Designing a Minibinder for the Putative Septation Protein SpoVG

Target, the bacterial protein SpoVG (possibly one domain of it): MEITEVRIKRFEDPQGKLMGFASVTFDGCFVVHNLRIVSGEKGVFVAMPSRQLPNNKFVDVAHPVTNEMRAKIQQAVLRQFEQTKSDPPKETPPPAEPSH

Starting binder, a minibinder of 79 residues: DGEDDDKALEMLRFFAGALLNELRYRAREKGLDSKIIEALMDKVQNEFFKALDIFKKEGKNSKAFKKQLDKMLKIVEAQ

The predicted pose of the binder on its target:
């Protein structure tokens, strides 16, 4: 399973810790949305999408089941995140869904 | 004003979910027992509830609220 596209949505968070969202396309045919990019004191990490249940607990919507796939996702998202970090303030990310 | 608070609350929920997701992965990577992992998850969940209370009482710009977010993150980063 190969990652064929990563899209970043950077935003300002009043708390300053949630840096943005990502979407990841696998094998050109399946996309997972709403990965979170979080700034910690020990570094930036990527969390899988989750939803909050009525009892206020959280469950994953999608997640890797191997450490290899987790590492691939982390590296691809963080690499793309760093590439968009110094973009001029055009306010326009790359066109959404250019492969569409 | 209420719209800004709704957005801040939504971001807090996204942040909490992200922390619980990362905590679970880090704890599993360390080989921690499932009972210990659940206790760590409950600890972060309790700090999230405290963050909600501080947000409701003092708003998103409160020093106490920002400190509570840091406390949640530090639990995860200790793993």

The site on the target combines strand residues (Phe21, Arg36, Val38, Phe45, Ala47, Gln52, Asn56, Lys57, Phe58, Asp60), loop residues (Phe11, Gln15, Lys17, Leu18, Gly40, Glu41, Lys42, Met48) and helix residues Asn67 and Arg70. It is greasy in places and charged in others. The binder's helix 1 covers most of it, with help from helices 2 and 3. Every structure and outcome below is computed by a prediction model, not measured, and real binding may differ. Each variant is compared with the working design, the best one so far.

1. Problem: Take phenylalanine 14 to methionine (helix 1) and aspartate 70 to threonine (helix 3). Could you say whether the binder now attaches to the target better than before?
Solution: No, it is predicted to attach far less well. In the working design, Phe14 packs against the target's Phe21 and Arg36, and Asp70 forms a salt bridge with its Lys17. The variant's pose is too uncertain to read. Threonine carries no charge, so the loss of that salt bridge may contribute.

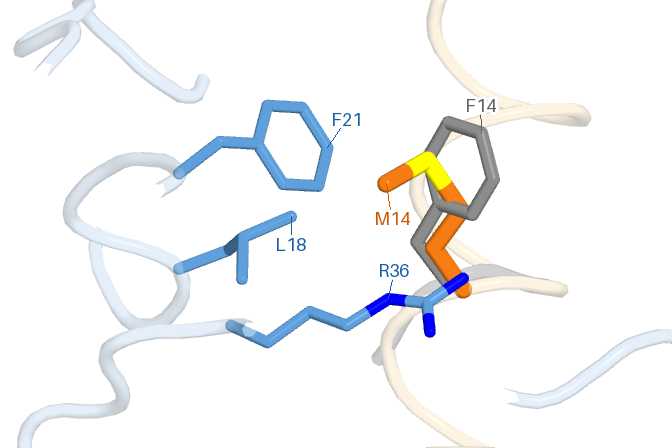
Phenylalanine 14 to methionine, laid onto the earlier pose, near target Leu18, Phe21 and Arg36 (old side chain gray, new one orange, target residues blue). Here and below, any dashes link polar atoms that lie close in one sampled model; the text goes by what most predictions agree on, which may be fewer bonds.

2. Problem: Helix 3 receives phenylalanine 65 to lysine and leucine 69 to alanine. Is this a worse binder than the working design?
Solution: Yes, much worse by prediction. Phe65 has no lasting contact with the target beforehand, and Leu69 only grazes Gln15. The variant gives no trustworthy pose, so the contacts cannot explain the size of the drop.

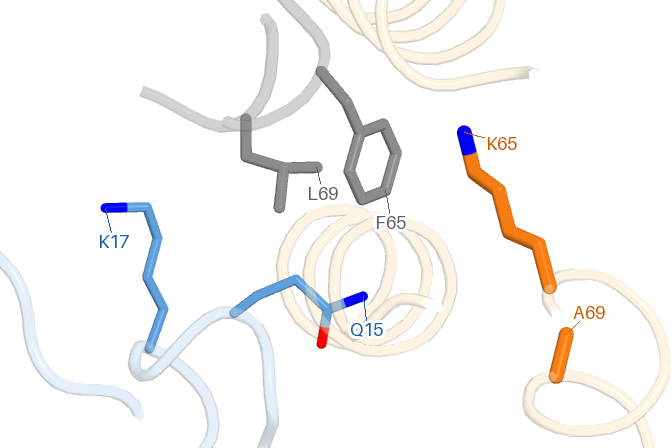
Leucine 69 to alanine and phenylalanine 65 to lysine, laid onto the earlier pose, near target Gln15 and Lys17.

3. Problem: Helix 1 takes phenylalanine 14 to asparagine and asparagine 21 to serine. Weaker or stronger?
Solution: Stronger, the model predicts, and both mutations enter the working design. Asn14 still packs on Phe21 and now hydrogen-bonds to Arg36, a polar partner that probably suits it. Ser21 keeps the hydrogen bond to Asp60 but gives up Asn21's contacts with Ala47 and Met48. Elsewhere, Met11 reaches Leu18, the backbone of Gly17 bonds to Ser50, and Glu38 pairs with Lys57.

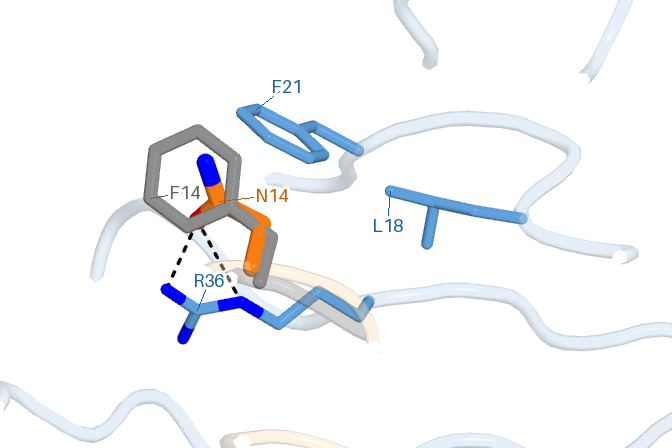
Phenylalanine 14 to asparagine, near target Leu18, Phe21 and Arg36.

4. Problem: Arginine 13 to tyrosine and alanine 16 to valine are made together in helix 1. Will the target be bound less tightly?
Solution: Yes, far less tightly, according to the prediction. Tyr13 packs on Gln52 where Arg13 hydrogen-bonds to it, and Val16 stays on Phe58 as Ala16 does. Phe15 even gains Val38 and Ser21 gains the backbone of Met48, while Met11 loses Leu18. The contacts look largely preserved and do not explain so large a loss.

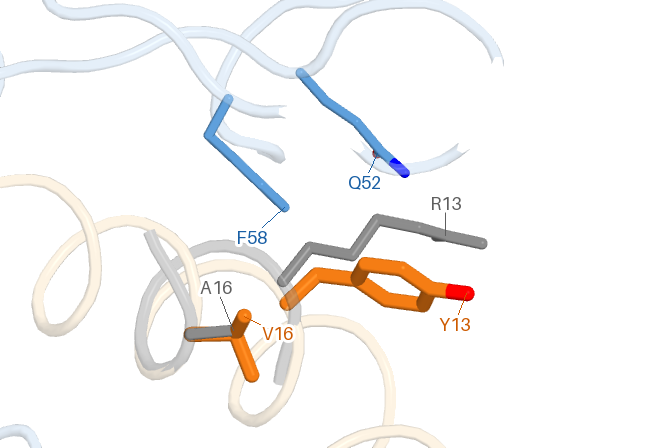
Arginine 13 to tyrosine and alanine 16 to valine, near target Gln52 and Phe58.

5. Problem: Now asparagine 14 to aspartate (helix 1) joins leucine 69 to lysine (helix 3). Does the binder attach better than before?
Solution: No, it is expected to attach less well. Asp14 keeps Phe21 and trades the hydrogen bond to Arg36 for a salt bridge. Lys69 merely grazes Gln15. Phe48 gains Phe58, but Glu38 loses its salt bridge with Lys57. Opposite charge at position 14 is evidently not enough here, and the contacts do not say why.

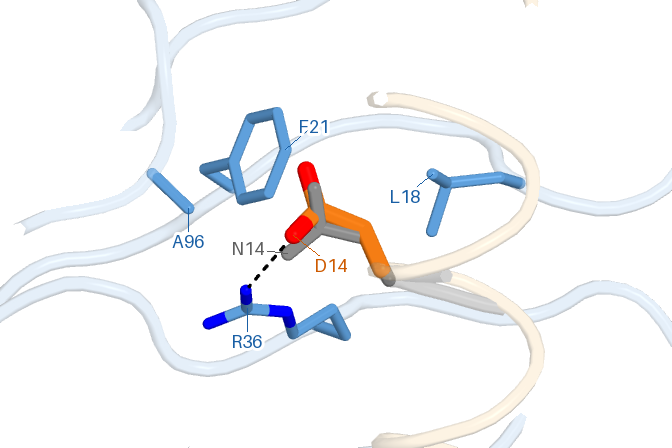
Asparagine 14 to aspartate, near target Leu18, Phe21, Arg36 and Ala96.

6. Problem: Glutamate 38 to valine (helix 2) is paired with leucine 69 to glutamate (helix 3). Is this a worse binder than the working design?
Solution: No, it is predicted to bind about the same, and the working design stands. The binder's Val38 loses the salt bridge with Lys57, and Glu69, like Leu69, finds no lasting partner. Phe15 picks up Leu18 as Met11 lets it go. The salt bridge at position 38 may therefore matter little, though two mutations change at once.

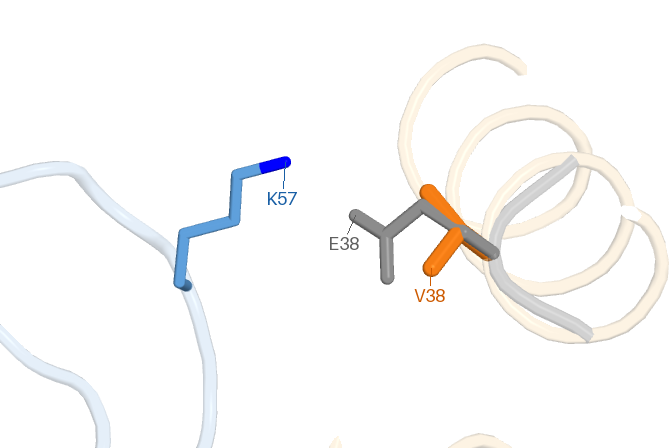
Glutamate 38 to valine, near target Lys57.

7. Problem: Glutamate 22 to leucine (helix 1) comes with glutamate 38 to aspartate (helix 2). Weaker or stronger?
Solution: Weaker, and by a wide predicted margin. Leu22 packs on Phe45 and Ala47, but having no charge it cannot keep Glu22's salt bridge with Arg70, a likely cost. Asp38 loses Lys57. Glu29 also drops its hydrogen bond to Asn67, and Leu73 its packing on Phe45, which Glu77 now touches.

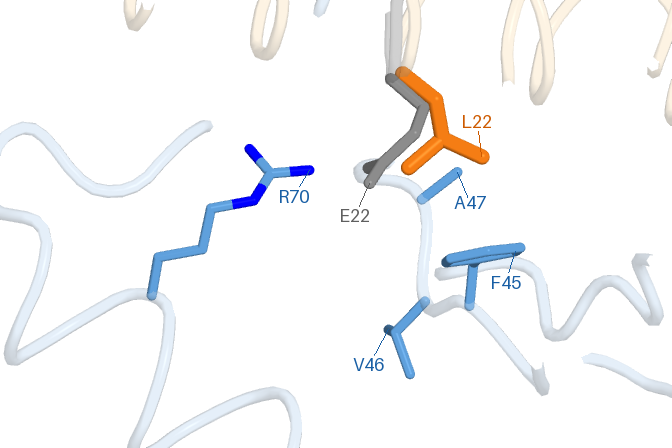
Glutamate 22 to leucine, near target Phe45, Val46, Ala47 and Arg70.

8. Problem: Helix 1 gets phenylalanine 15 to tyrosine and leucine 20 to threonine. Will the target be bound less tightly?
Solution: No, more tightly, the model expects, and both mutations are carried forward. Tyr15 stays on Lys17 and adds Val38; it keeps an aromatic ring and gains a polar group, which may suit this mixed patch. Thr20 still packs on Phe58. Ser21 gains the backbone of Met48, Phe48 gains Phe58, and the backbone of Lys60 bonds to Gln15.

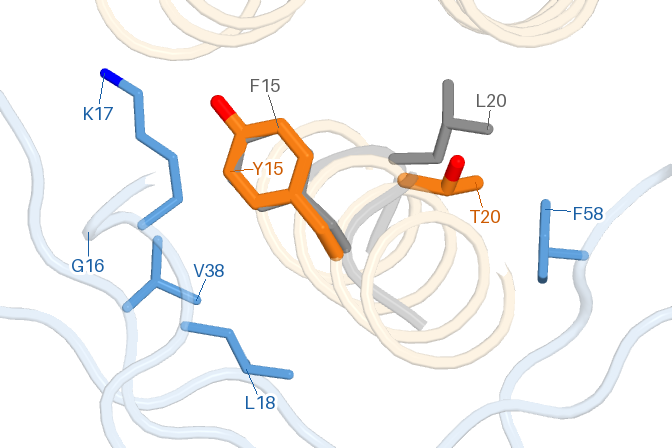
Phenylalanine 15 to tyrosine and leucine 20 to threonine, near target Gly16, Lys17, Leu18, Val38 and Phe58.

9. Problem: Try alanine 16 to proline and glutamate 29 to aspartate, both in helix 1. Does the binder attach better than before?
Solution: No, far less well in the prediction. Pro16 still meets Phe58 and Asp29 still hydrogen-bonds to Asn67, yet the whole pose shifts. Met11 loses Phe11, Arg13 loses Gln52 and Tyr15 loses Val38. Proline tends to disrupt a helix, which may be the cause.

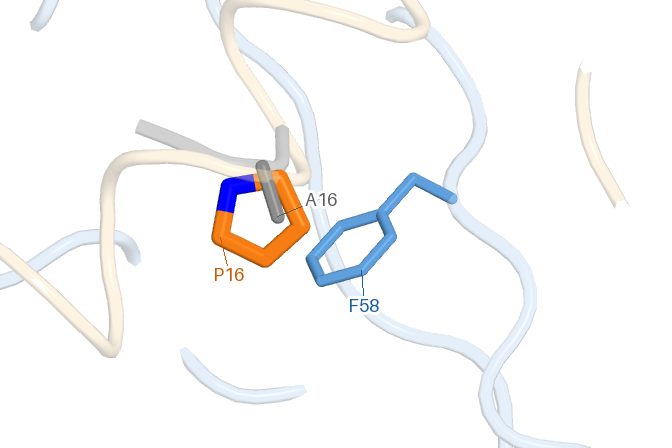
Alanine 16 to proline, near target Phe58.

10. Problem: Alanine 16 to glycine (helix 1) is combined with phenylalanine 65 to isoleucine (helix 3). Is the result a worse binder than the working design?
Solution: Yes, much worse as modelled. Gly16 has no side chain to offer and only skims Phe58, a plausible part of the loss. Ile65 packs on Gln15 as Phe65 does. Arg13 loses its hydrogen bond to Gln52, and Glu77 its packing on Gly40 and Glu41.

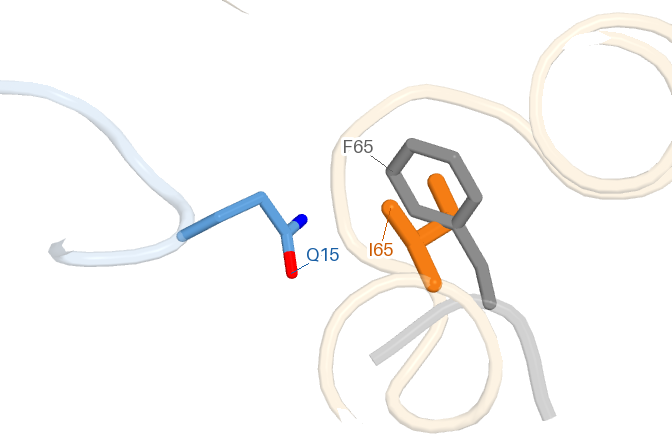
Phenylalanine 65 to isoleucine, near target Gln15.

11. Problem: Glutamate 22 to serine (helix 1) and aspartate 70 to glycine (helix 3) go in together. Weaker or stronger?
Solution: Weaker, by prediction. Ser22 still packs on Phe45, but the salt bridge with Arg70 is gone, and Gly70 leaves Lys17 without its partner. Losing two pairs of opposite charges probably explains the result, though not how much each one counts.

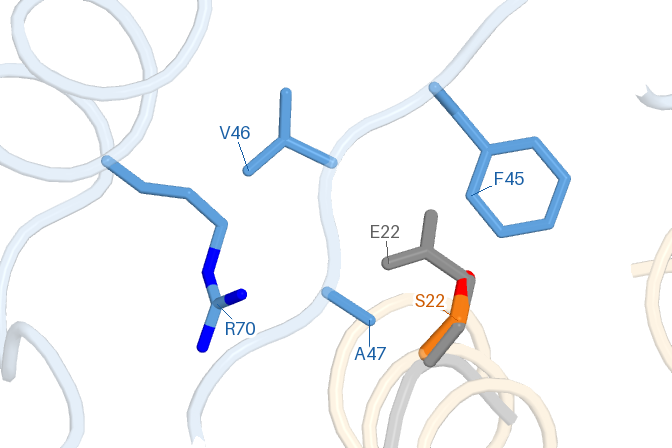
Glutamate 22 to serine, near target Phe45, Val46, Ala47 and Arg70.

12. Problem: Helix 1 takes alanine 18 to glycine and serine 21 to aspartate. Will the target be bound less tightly?
Solution: Yes, far less tightly, the model predicts. Beforehand Ala18 packs on Arg36, and Ser21 hydrogen-bonds to Asp60 and to the backbone of Met48. No dependable pose emerges afterward. A negative Asp21 would probably be repelled by the target's Asp60.

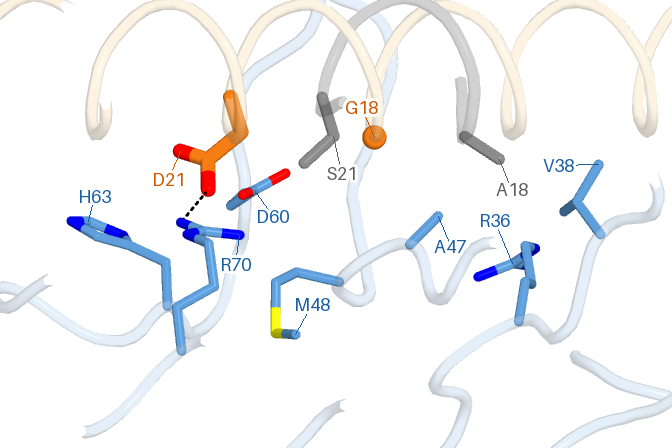
Serine 21 to aspartate and alanine 18 to glycine, near target Arg36, Val38, Ala47, Met48, Asp60, His63 and Arg70.

13. Problem: Helix 2 receives phenylalanine 49 to methionine and glutamate 58 to tyrosine. Does the binder attach better than before?
Solution: Yes, it is predicted to attach better, and both mutations join the working design. Met49 packs on Asn56 just as Phe49 does, and position 58 has no lasting target contact before or after. The contacts leave the gain unexplained.

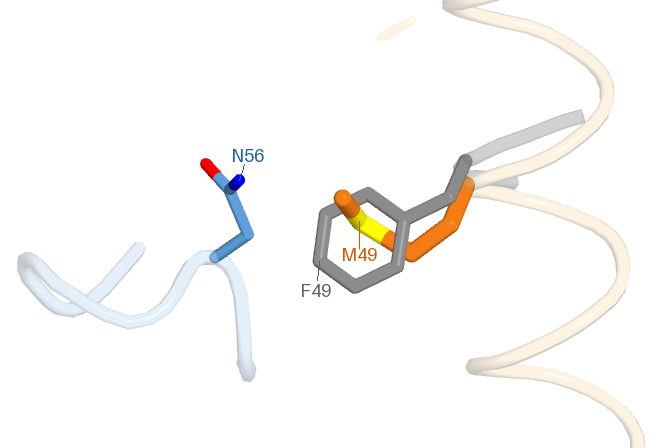
Phenylalanine 49 to methionine, near target Asn56.

14. Problem: Glutamine 45 to asparagine and phenylalanine 48 to tyrosine are made in helix 2. Is this a worse binder than the working design?
Solution: No, it is expected to bind about equally well, so neither mutation is kept. Asn45 stays on Lys57 but loses the hydrogen bond to the backbone of Asn56. Tyr48 stays on Phe58 and adds a hydrogen bond to Gln52. Arg13 gains Phe58 and Asp42 pairs with Lys57, while Glu29 loses Asn67. Gains and losses may simply offset.

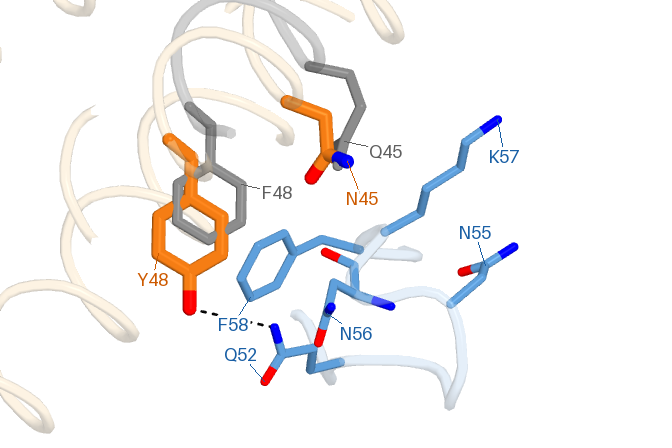
Glutamine 45 to asparagine and phenylalanine 48 to tyrosine, near target Gln52, Asn55, Asn56, Lys57 and Phe58.

15. Problem: Alanine 18 to histidine (helix 1) accompanies phenylalanine 65 to asparagine (helix 3). Weaker or stronger?
Solution: Much weaker, in the model's view. Ala18 packs on Arg36 and Phe65 on Gln15 in the working design; the variant yields no reliable pose. Histidine is far larger than alanine and may not fit.

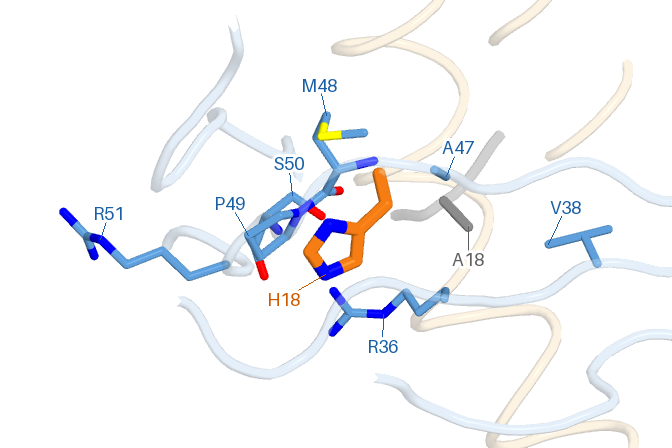
Alanine 18 to histidine, laid onto the earlier pose, near target Arg36, Val38, Ala47, Met48, Pro49, Ser50 and Arg51.

16. Problem: Helix 1 changes by tyrosine 15 to glutamate and arginine 26 to methionine. Will the target be bound less tightly?
Solution: Yes, far less tightly, by prediction. Glu15 hydrogen-bonds to the backbone of Lys17 and Leu18 and packs on Gly16 and Leu18, but it gives up Tyr15's packing on Lys17 and Val38. It also sits near Asp13, whose like charge probably repels it. Arg26 only grazes Phe45, and Met26 touches nothing steadily. Glu29 loses Asn67, while Phe65 and the backbone of Lys60 lose Gln15; Asp42 gains Lys57 and Gln45 gains Asn56.

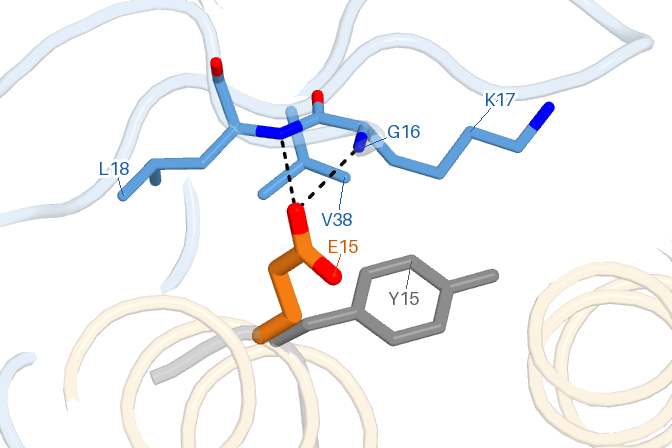
Tyrosine 15 to glutamate, near target Gly16, Lys17, Leu18 and Val38.

17. Problem: Glutamate 3 to lysine (helix 1) is added with phenylalanine 48 to tyrosine (helix 2). Does the binder attach better than before?
Solution: No, about as before, the model suggests, and the working design is unchanged. Position 3 has no lasting target contact either way. Tyr48 keeps Phe58 and adds a hydrogen bond to Gln52, which seems to bring little net benefit.

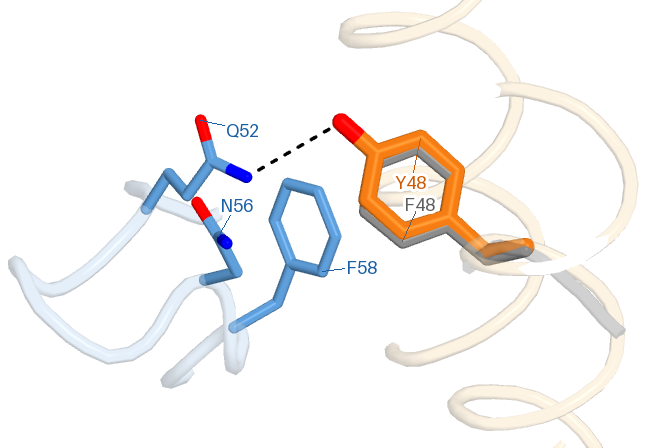
Phenylalanine 48 to tyrosine, near target Gln52, Asn56 and Phe58.

18. Problem: Helix 1 takes serine 21 to arginine and glutamate 29 to leucine. Is this a worse binder than the working design?
Solution: Yes, much worse as predicted. Arg21 forms a salt bridge with Asp60 and packs on Met48, Asp60 and His63, yet Arg24 loses its hydrogen bond to the backbone of Phe58. Leu29 cannot replace Glu29's hydrogen bond to Asn67, and Leu69 leaves Lys17. Arginine's bulk may be too much where serine fits.

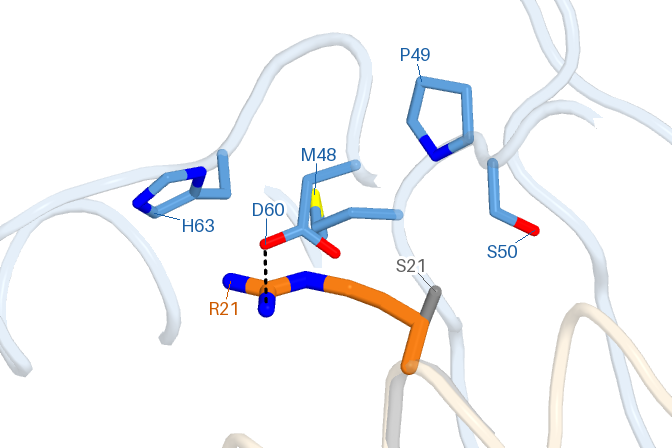
Serine 21 to arginine, near target Met48, Pro49, Ser50, Asp60 and His63.

19. Problem: Arginine 24 to proline (helix 1) is made with phenylalanine 65 to isoleucine (helix 3). Weaker or stronger?
Solution: Weaker, by a large predicted margin. Arg24 hydrogen-bonds to the backbone of Phe58 and forms a salt bridge with Asp60. No clear pose survives the change. Proline has no charge to offer Asp60 and tends to break helices, so it is a likely culprit.

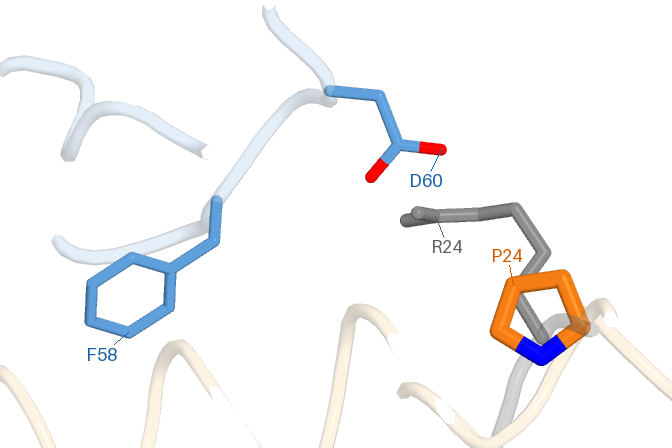
Arginine 24 to proline, laid onto the earlier pose, near target Phe58 and Asp60.

The best design overall is the one from variant 13, predicted to bind far better than the start. It carries Asn14, Tyr15, Thr20, Ser21, Met49 and Tyr58.

Final binder: DGEDDDKALEMLRNYAGALTSELRYRAREKGLDSKIIEALMDKVQNEFMKALDIFKKYGKNSKAFKKQLDKMLKIVEAQ

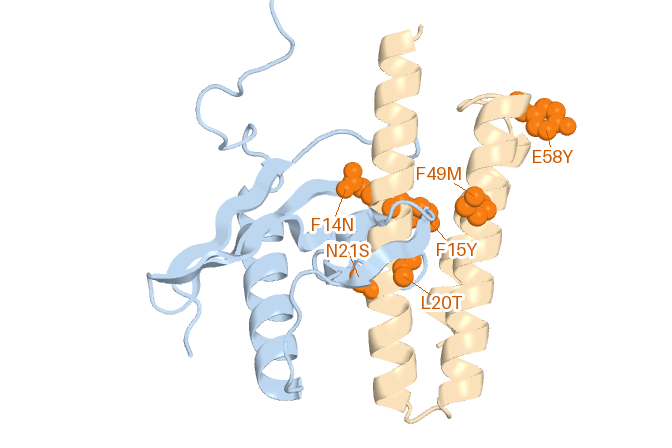
The whole final complex, with the target pale blue, the binder pale orange and the side chains that differ from the start shown as orange spheres.

What does this target want from a binder? The predictions favor a helix 1 that is small where it lies close and polar or charged where the target is. Position 16, against Phe58, favors alanine: valine, proline and glycine all appear in much weaker variants. Position 18, on Arg36, also favors alanine over glycine or histidine. Position 14 does best with asparagine, facing Phe21 and Arg36, and position 15 with tyrosine, on Lys17 and Val38. Position 21 favors small, uncharged serine near Asp60; aspartate and arginine both do badly.

Charge matters at the rim. Glu22 opposite Arg70, Arg24 opposite Asp60 and Asp70 opposite Lys17 all look worth keeping, as does Glu29 beside Asn67. On helix 2, position 48 accepts phenylalanine or tyrosine on Phe58. On helix 3, Phe65 by Gln15 is best left alone.

The predictions advise against proline within helix 1, negative charge near Asp13 or Asp60, and loss of the charged pairs. Since every variant changes two residues at once, these remain leanings, not proofs, and the benefit of Met49 and Tyr58 is still unexplained.